Client: Which surface of this YgiT-type zinc finger protein from Bacillaceae does my nanobody cover?
Target: MNICPKCNHNGSTEEIKIERTHKMFNFEILVKNIPATICNECGYAEYLYPKELDFQLRDAYRTHTNCITFKLDK
Starting nanobody: QVQLVESGGGLVQPGGSLRLSCAASGSTARYKFRGWYRQAPGKQRELVAHISSRGYTDYADSVKGRFTISRDNAKNTVYLQMNSLKPEDTAVYYCNENSLYSYSDDGYSYREYDSWGQGTQVTVSS

Predicted complex (target, then binder):
Amino acid sequence: MNICPKCNHNGSTEEIKIERTHKMFNFEILVKNIPATICNECGYAEYLYPKELDFQLRDAYRTHTNCITFKLDK
Amino acid sequence: QVQLVESGGGLVQPGGSLRLSCAASGSTARYKFRGWYRQAPGKQRELVAHISSRGYTDYADSVKGRFTISRDNAKNTVYLQMNSLKPEDTAVYYCNENSLYSYSDDGYSYREYDSWGQGTQVTVSS
Repeated sequence: MNICPKCNHNGSTEEIKIERTHKMFNFEILVKNIPATICNECGYAEYLYPKELDFQLRDAYRTHTNCITFKLDK
Repeated sequence: QVQLVESGGGLVQPGGSLRLSCAASGSTARYKFRGWYRQAPGKQRELVAHISSRGYTDYADSVKGRFTISRDNAKNTVYLQMNSLKPEDTAVYYCNENSLYSYSDDGYSYREYDSWGQGTQVTVSS
């Protein structure tokens, strides 16, 4: 359990999956199943793997792929 | 999807006050924050203030003590009271909401949107 960085409430976070369309200059990429947490106290949500998300977005942009499913690197 | 309707901008002298309104329609979504960003000519858009669905507020340091964000739940409207306005507050003010919508019955899958208003000009002229 983590303290919410916005409201500092302890123990209110839960894991969710987020789907979002990201605009990359003149190209849009839908990313499915992004792992995130949400604070049930204040509603703040945060991606669990922001660097990996950025990597997958840049890779999709390079290959002109407009829809990807988030995958944890292994 | 959320539609945001802004009002309340205008021309005011330094030291004056304005009240911005941002009404949302079509939203029953869980949301992180609704509030205002502003963009002055030649500068990047910056957060001014936002308020969560539970009433938690956050302000840019440059507006603390002068601006107050508030919420009227019955009207689904957020207000920005801007007091003691300065020329450096001159900008286009954009209402924003970051929203999460449930899109399946599994109880943990959401679609995220950022919604923006069209912007309202605030001009503080000496």

Consultant: It covers the target's strand from Glu14 to Arg20, neighboring strand residues, and loops bearing Lys6, Cys7 and Asn40 to Cys42. Numbering is sequential along each chain, rather than by an antibody scheme. All structures and outcomes here are computed, with no affinity measured.

Client: What does D58N+Y108T+Y110V do to the nanobody?

Consultant: Predicted binding is sharply reduced, with no reliable pose. Binder Asp58 loses the charge that pairs with target Lys6. The two CDR3 tyrosines pack against target Lys17 and Ile16 and form backbone hydrogen bonds with that strand, an arrangement smaller side chains may support poorly.

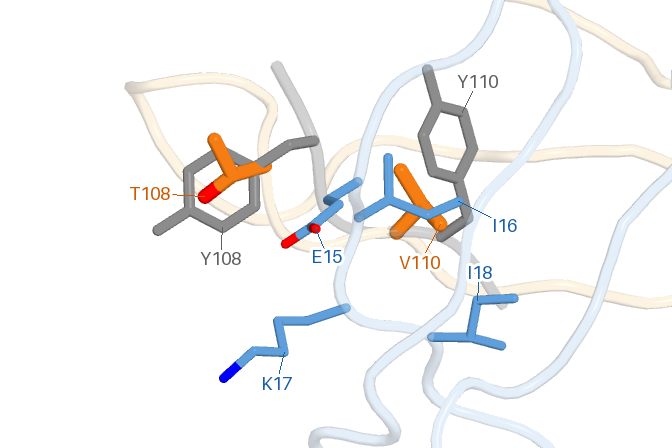
Y110V and Y108T near target Ile16 and Lys17, with old side chains gray, new ones orange and target residues blue. The close-ups each come from a single predicted structure, whose polar contacts are dashed; only those that persist from model to model count as bonds in the text.

Client: And F33P+Y110L?

Consultant: It ranks far lower and has no dependable placement. Binder Phe33 only grazes target Lys6 and Tyr44, but proline could distort CDR1, while leucine removes the ring lying against target Ile16.

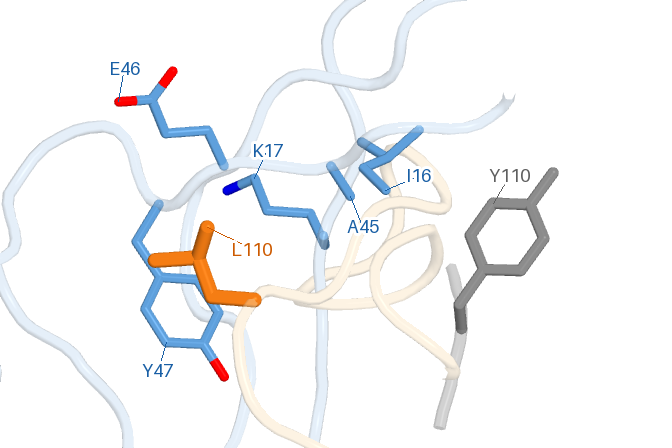
Y110L overlaid on the earlier pose, near target Ile16 and Tyr47.

Client: What about R30W+Y56V?

Consultant: Predicted binding is much weaker, and the pose is uncertain. Tryptophan cannot reproduce binder Arg30's salt bridge to target Glu14, and valine has less reach than Tyr56, which rests on target Cys7 and Cys42.

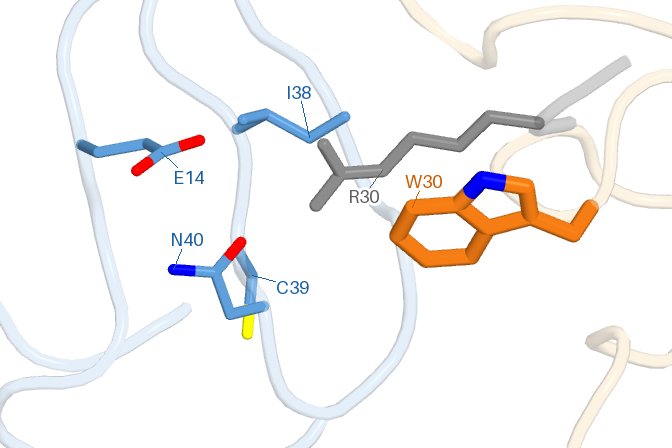
R30W overlaid on the earlier pose, near target Glu14 and Asn40.

Client: How does L100K+Y110F fare?

Consultant: It ranks far lower, without a trustworthy pose. Lysine puts a charge where binder Leu100 meets the hydrophobic target Ile18. Phenylalanine drops only Tyr110's hydroxyl, but its effect cannot be separated from the lysine's.

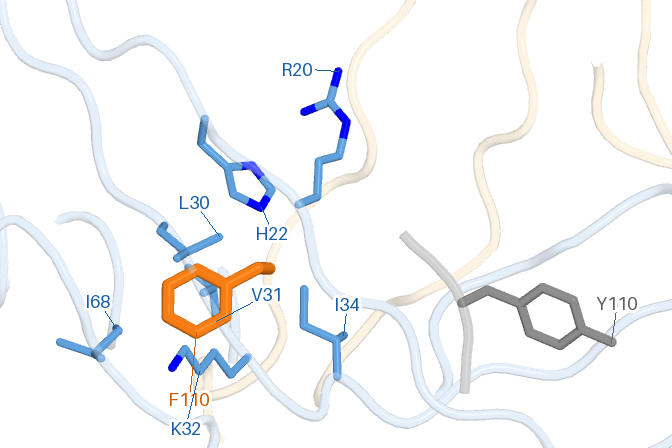
Y110F overlaid on the earlier pose, near target Arg20 and Leu30.

Client: What happens with R54L+L100I+Y110R?

Consultant: Predicted binding falls steeply, and no clear pose emerges. Binder Arg54 merely brushes target Asn40 and Glu41. Isoleucine reshapes the side chain facing target Ile18, and arginine may be a poor partner for Ile16.

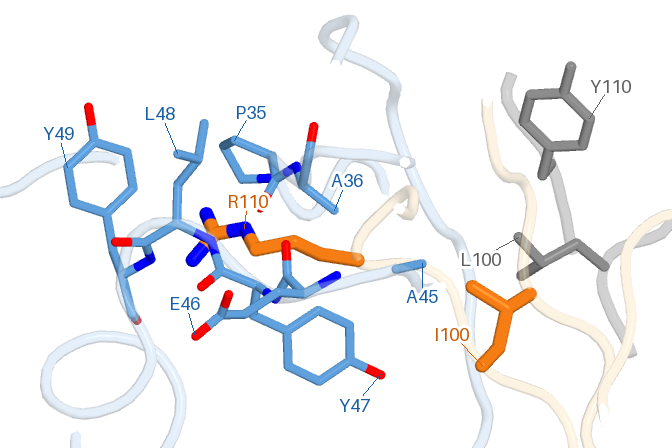
Y110R and L100I overlaid on the earlier pose, near target Ala45 and Tyr47.

Client: And Y108G+Y110L+E112T?

Consultant: It ranks much lower, with placement unresolved. All three original residues hydrogen-bond to the target strand's backbone, and glycine may loosen that pairing. Threonine also cannot form Glu112's salt bridge to target Arg20.

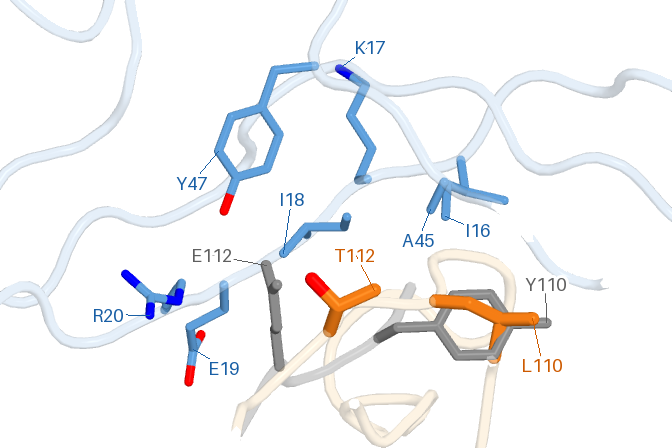
Y110L and E112T overlaid on the earlier pose, near target Ile16 and Arg20.

Client: What does F33W+S53N+Y56S give?

Consultant: Predicted binding is improved, making this the working design. Where phenylalanine made little contact, binder Trp33 packs against target Gly43 and Tyr44 and hydrogen-bonds to the Gly43 backbone, something its ring NH allows. Position 53 has no consistent contact before or after, and Ser56 gives up most of the packing on target Cys7 and Cys42. Tryptophan is a plausible source of the gain, though it is not isolated.

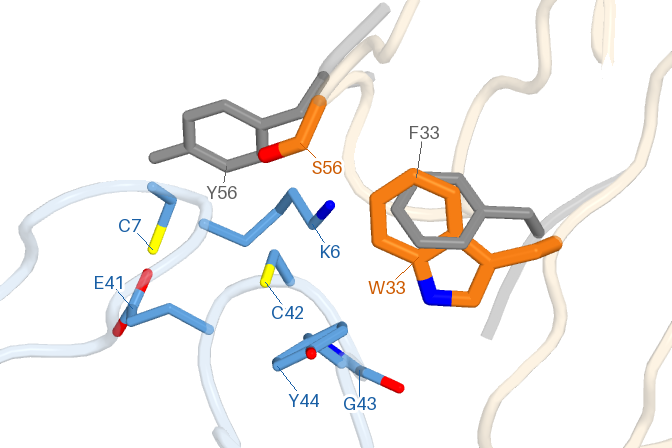
F33W and Y56S near target Cys7, Cys42, Gly43 and Tyr44.

Client: Building on that, what about D58W+R111N+E112K?

Consultant: Predicted binding is greatly reduced, leaving no credible pose. The substitutions remove the partners for three salt bridges, to target Lys6, Glu19 and Arg20 respectively. Binder Lys112 may also repel Arg20.

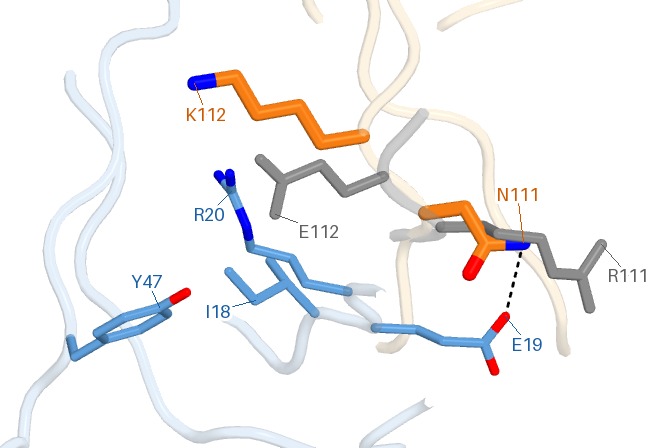
E112K and R111N near target Glu19 and Arg20.

Client: And D58N+Y110V?

Consultant: It ranks far below the working design, with an uncertain pose. Binder Tyr108 stays this time, so keeping it does not make up for losing both the charge facing target Lys6 and the ring on Ile16.

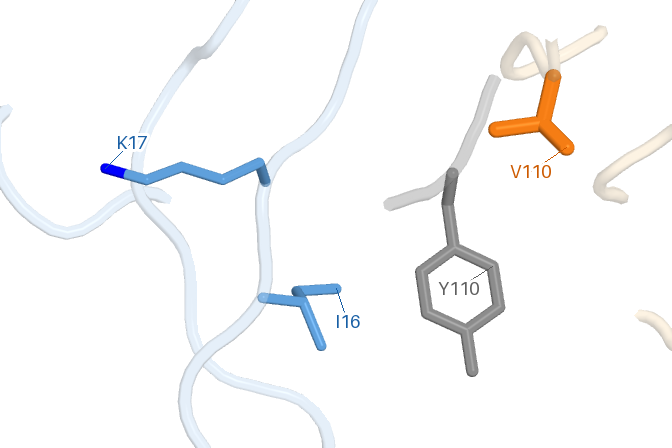
Y110V overlaid on the earlier pose, near target Ile16 and Lys17.

Client: How about Y31H+Y103W?

Consultant: Predicted binding is much weaker. Binder His31 keeps tyrosine's packing on target Ile38 and Gly43 but loses contact with Asn40, including a hydrogen bond, perhaps because it is shorter. Trp103 scarcely reaches target Glu19, where tyrosine packed, and Asp58 stops packing against target Lys6.

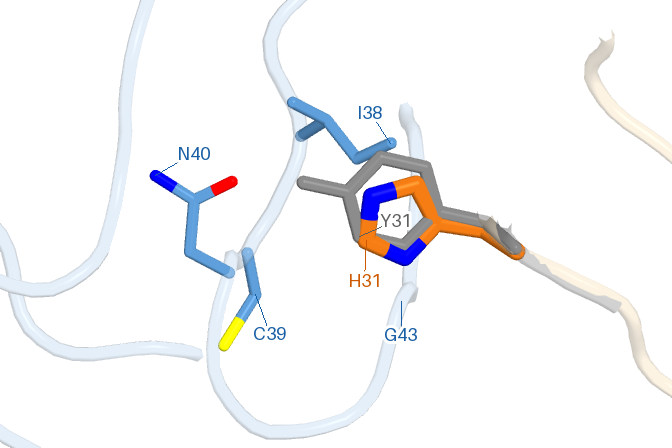
Y31H near target Ile38, Asn40 and Gly43.

Client: What comes of W33S+E112V?

Consultant: It ranks far lower and finds no reliable pose. Serine lacks the bulk of binder Trp33 against target Gly43 and Tyr44. Valine can offer neither Glu112's charge to target Arg20 nor its hydrogen bond to Tyr47.

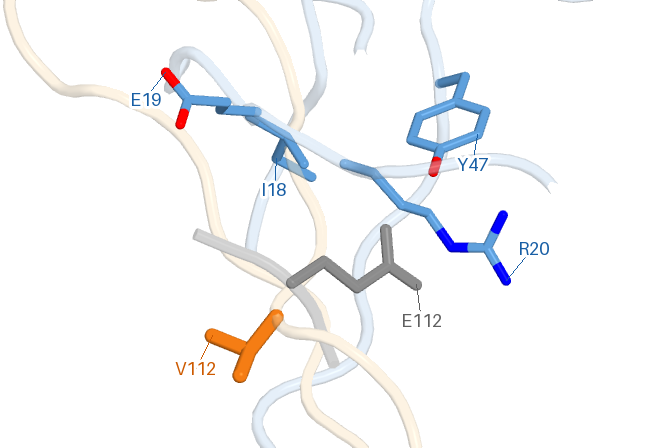
E112V overlaid on the earlier pose, near target Arg20 and Tyr47.

Client: And Y108D+Y110S?

Consultant: Predicted binding drops sharply, with no settled placement. Both binder tyrosines lie against target Ile16 in the working design. Small polar replacements probably cover it poorly and may destabilize the backbone pairing.

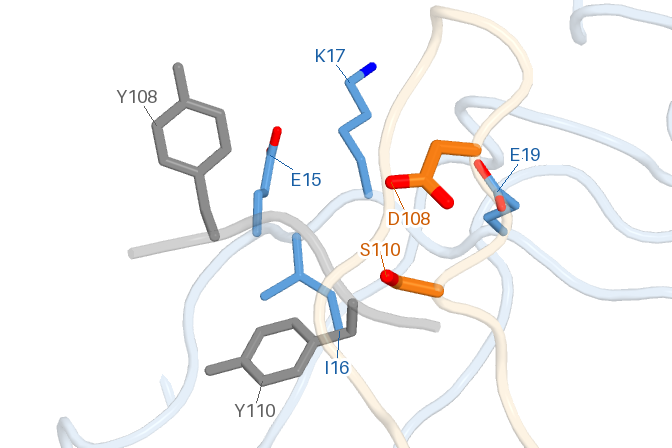
Y110S and Y108D overlaid on the earlier pose, near target Ile16 and Lys17.

Client: What about S56Y+Y103I?

Consultant: Predicted binding is stronger, and this becomes the working design. Restored binder Tyr56 packs against target Cys7, Glu41 and Cys42 and hydrogen-bonds to Glu41, probably because it outreaches serine. Ile103 keeps the packing on target Glu19, while Arg111 gains packing there and a hydrogen bond to target Thr21. Binder Trp33 and Arg54 lose packing on target Tyr44 and Cys42, respectively. Either substitution could account for the gain.

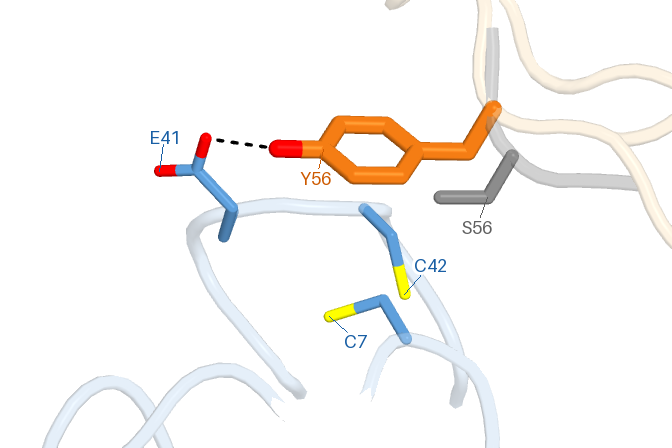
S56Y near target Cys7, Glu41 and Cys42.

Client: From there, how does Y31M+D58S+R111K do?

Consultant: It ranks much lower, and the pose is unreliable. Methionine removes the binder's ring over target Ile38, Asn40 and Gly43, and serine cannot form a salt bridge with Lys6. Lysine stays positive but may not bridge target Glu19 and Thr21 as arginine does.

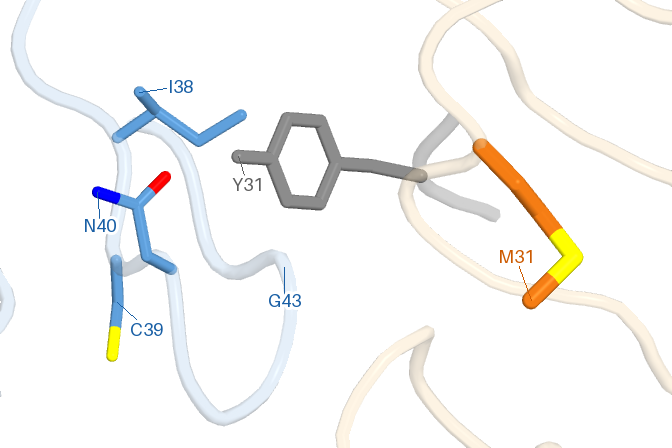
Y31M near target Ile38, Asn40 and Gly43.

Client: And W33H+Y108N+Y110A?

Consultant: Predicted binding is far weaker, with no convincing pose. Histidine offers less surface than binder Trp33, now against target Lys6, Cys42 and Gly43. The other substitutions strip both rings from the segment paired with the target strand.

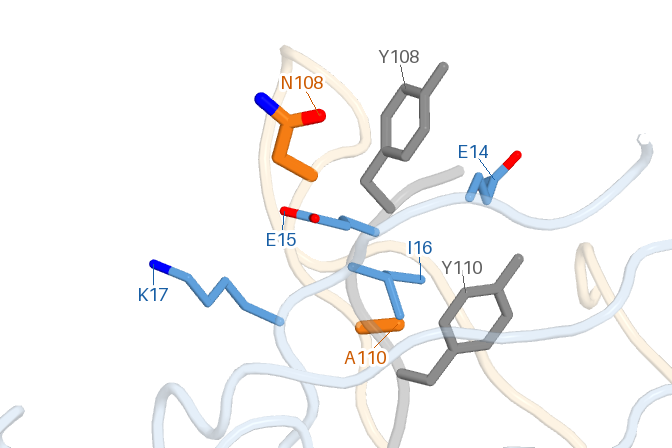
Y110A and Y108N near target Ile16 and Lys17.

Client: What about R54N+L100I+E112Y?

Consultant: It ranks far lower. Binder Tyr112 keeps the backbone bond to target Glu19 and the packing on Arg20, but loses the salt bridge and the hydrogen bond to Tyr47, suggesting that the carboxylate matters. Ile100 packs on target Ile38 instead of Ile18, and position 54's hydrogen bond moves from the backbone of target Asn40 to that of Glu41. Binder Trp33 also leaves target Gly43 and bonds to the Cys42 backbone.

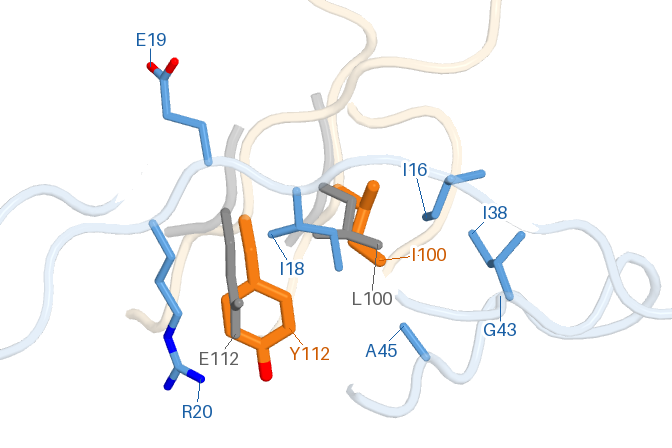
E112Y and L100I near target Ile18, Arg20 and Ile38.

Client: Which design is best overall?

Consultant: The one carrying F33W+S53N+Y103I, with Tyr56 restored. It ranks far above the start, and its interface is predicted with confidence.
Final nanobody: QVQLVESGGGLVQPGGSLRLSCAASGSTARYKWRGWYRQAPGKQRELVAHISNRGYTDYADSVKGRFTISRDNAKNTVYLQMNSLKPEDTAVYYCNENSLYSISDDGYSYREYDSWGQGTQVTVSS

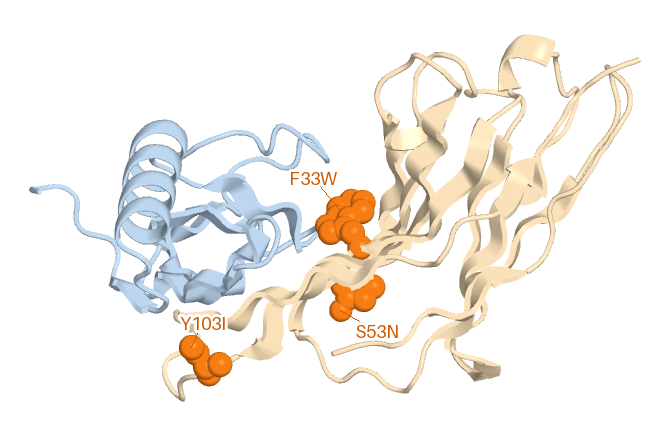
The final complex, with the target pale blue, the binder pale orange and side chains that differ from the start as orange spheres.

Client: So what does this target want from a binder?

Consultant: The predictions favor a CDR3 that pairs its backbone with target Lys17 and Glu19 through binder Tyr108, Tyr110 and Glu112, with Tyr110 and Leu100 covering target Ile16 and Ile18. They favor complementary charges: binder Asp58, Arg111 and Glu112 opposite target Lys6, Glu19 and Arg20. Around the target's cysteine-bearing loops, they favor large aromatics: binder Tyr31, Trp33 and Tyr56. Isoleucine is accommodated at binder position 103.

They disfavor shrinking the aromatics along the strand and removing or reversing those charges. Every design replacing binder Tyr110 or Glu112 ranks far lower, but substitutions always come in groups, so each position's role remains an inference.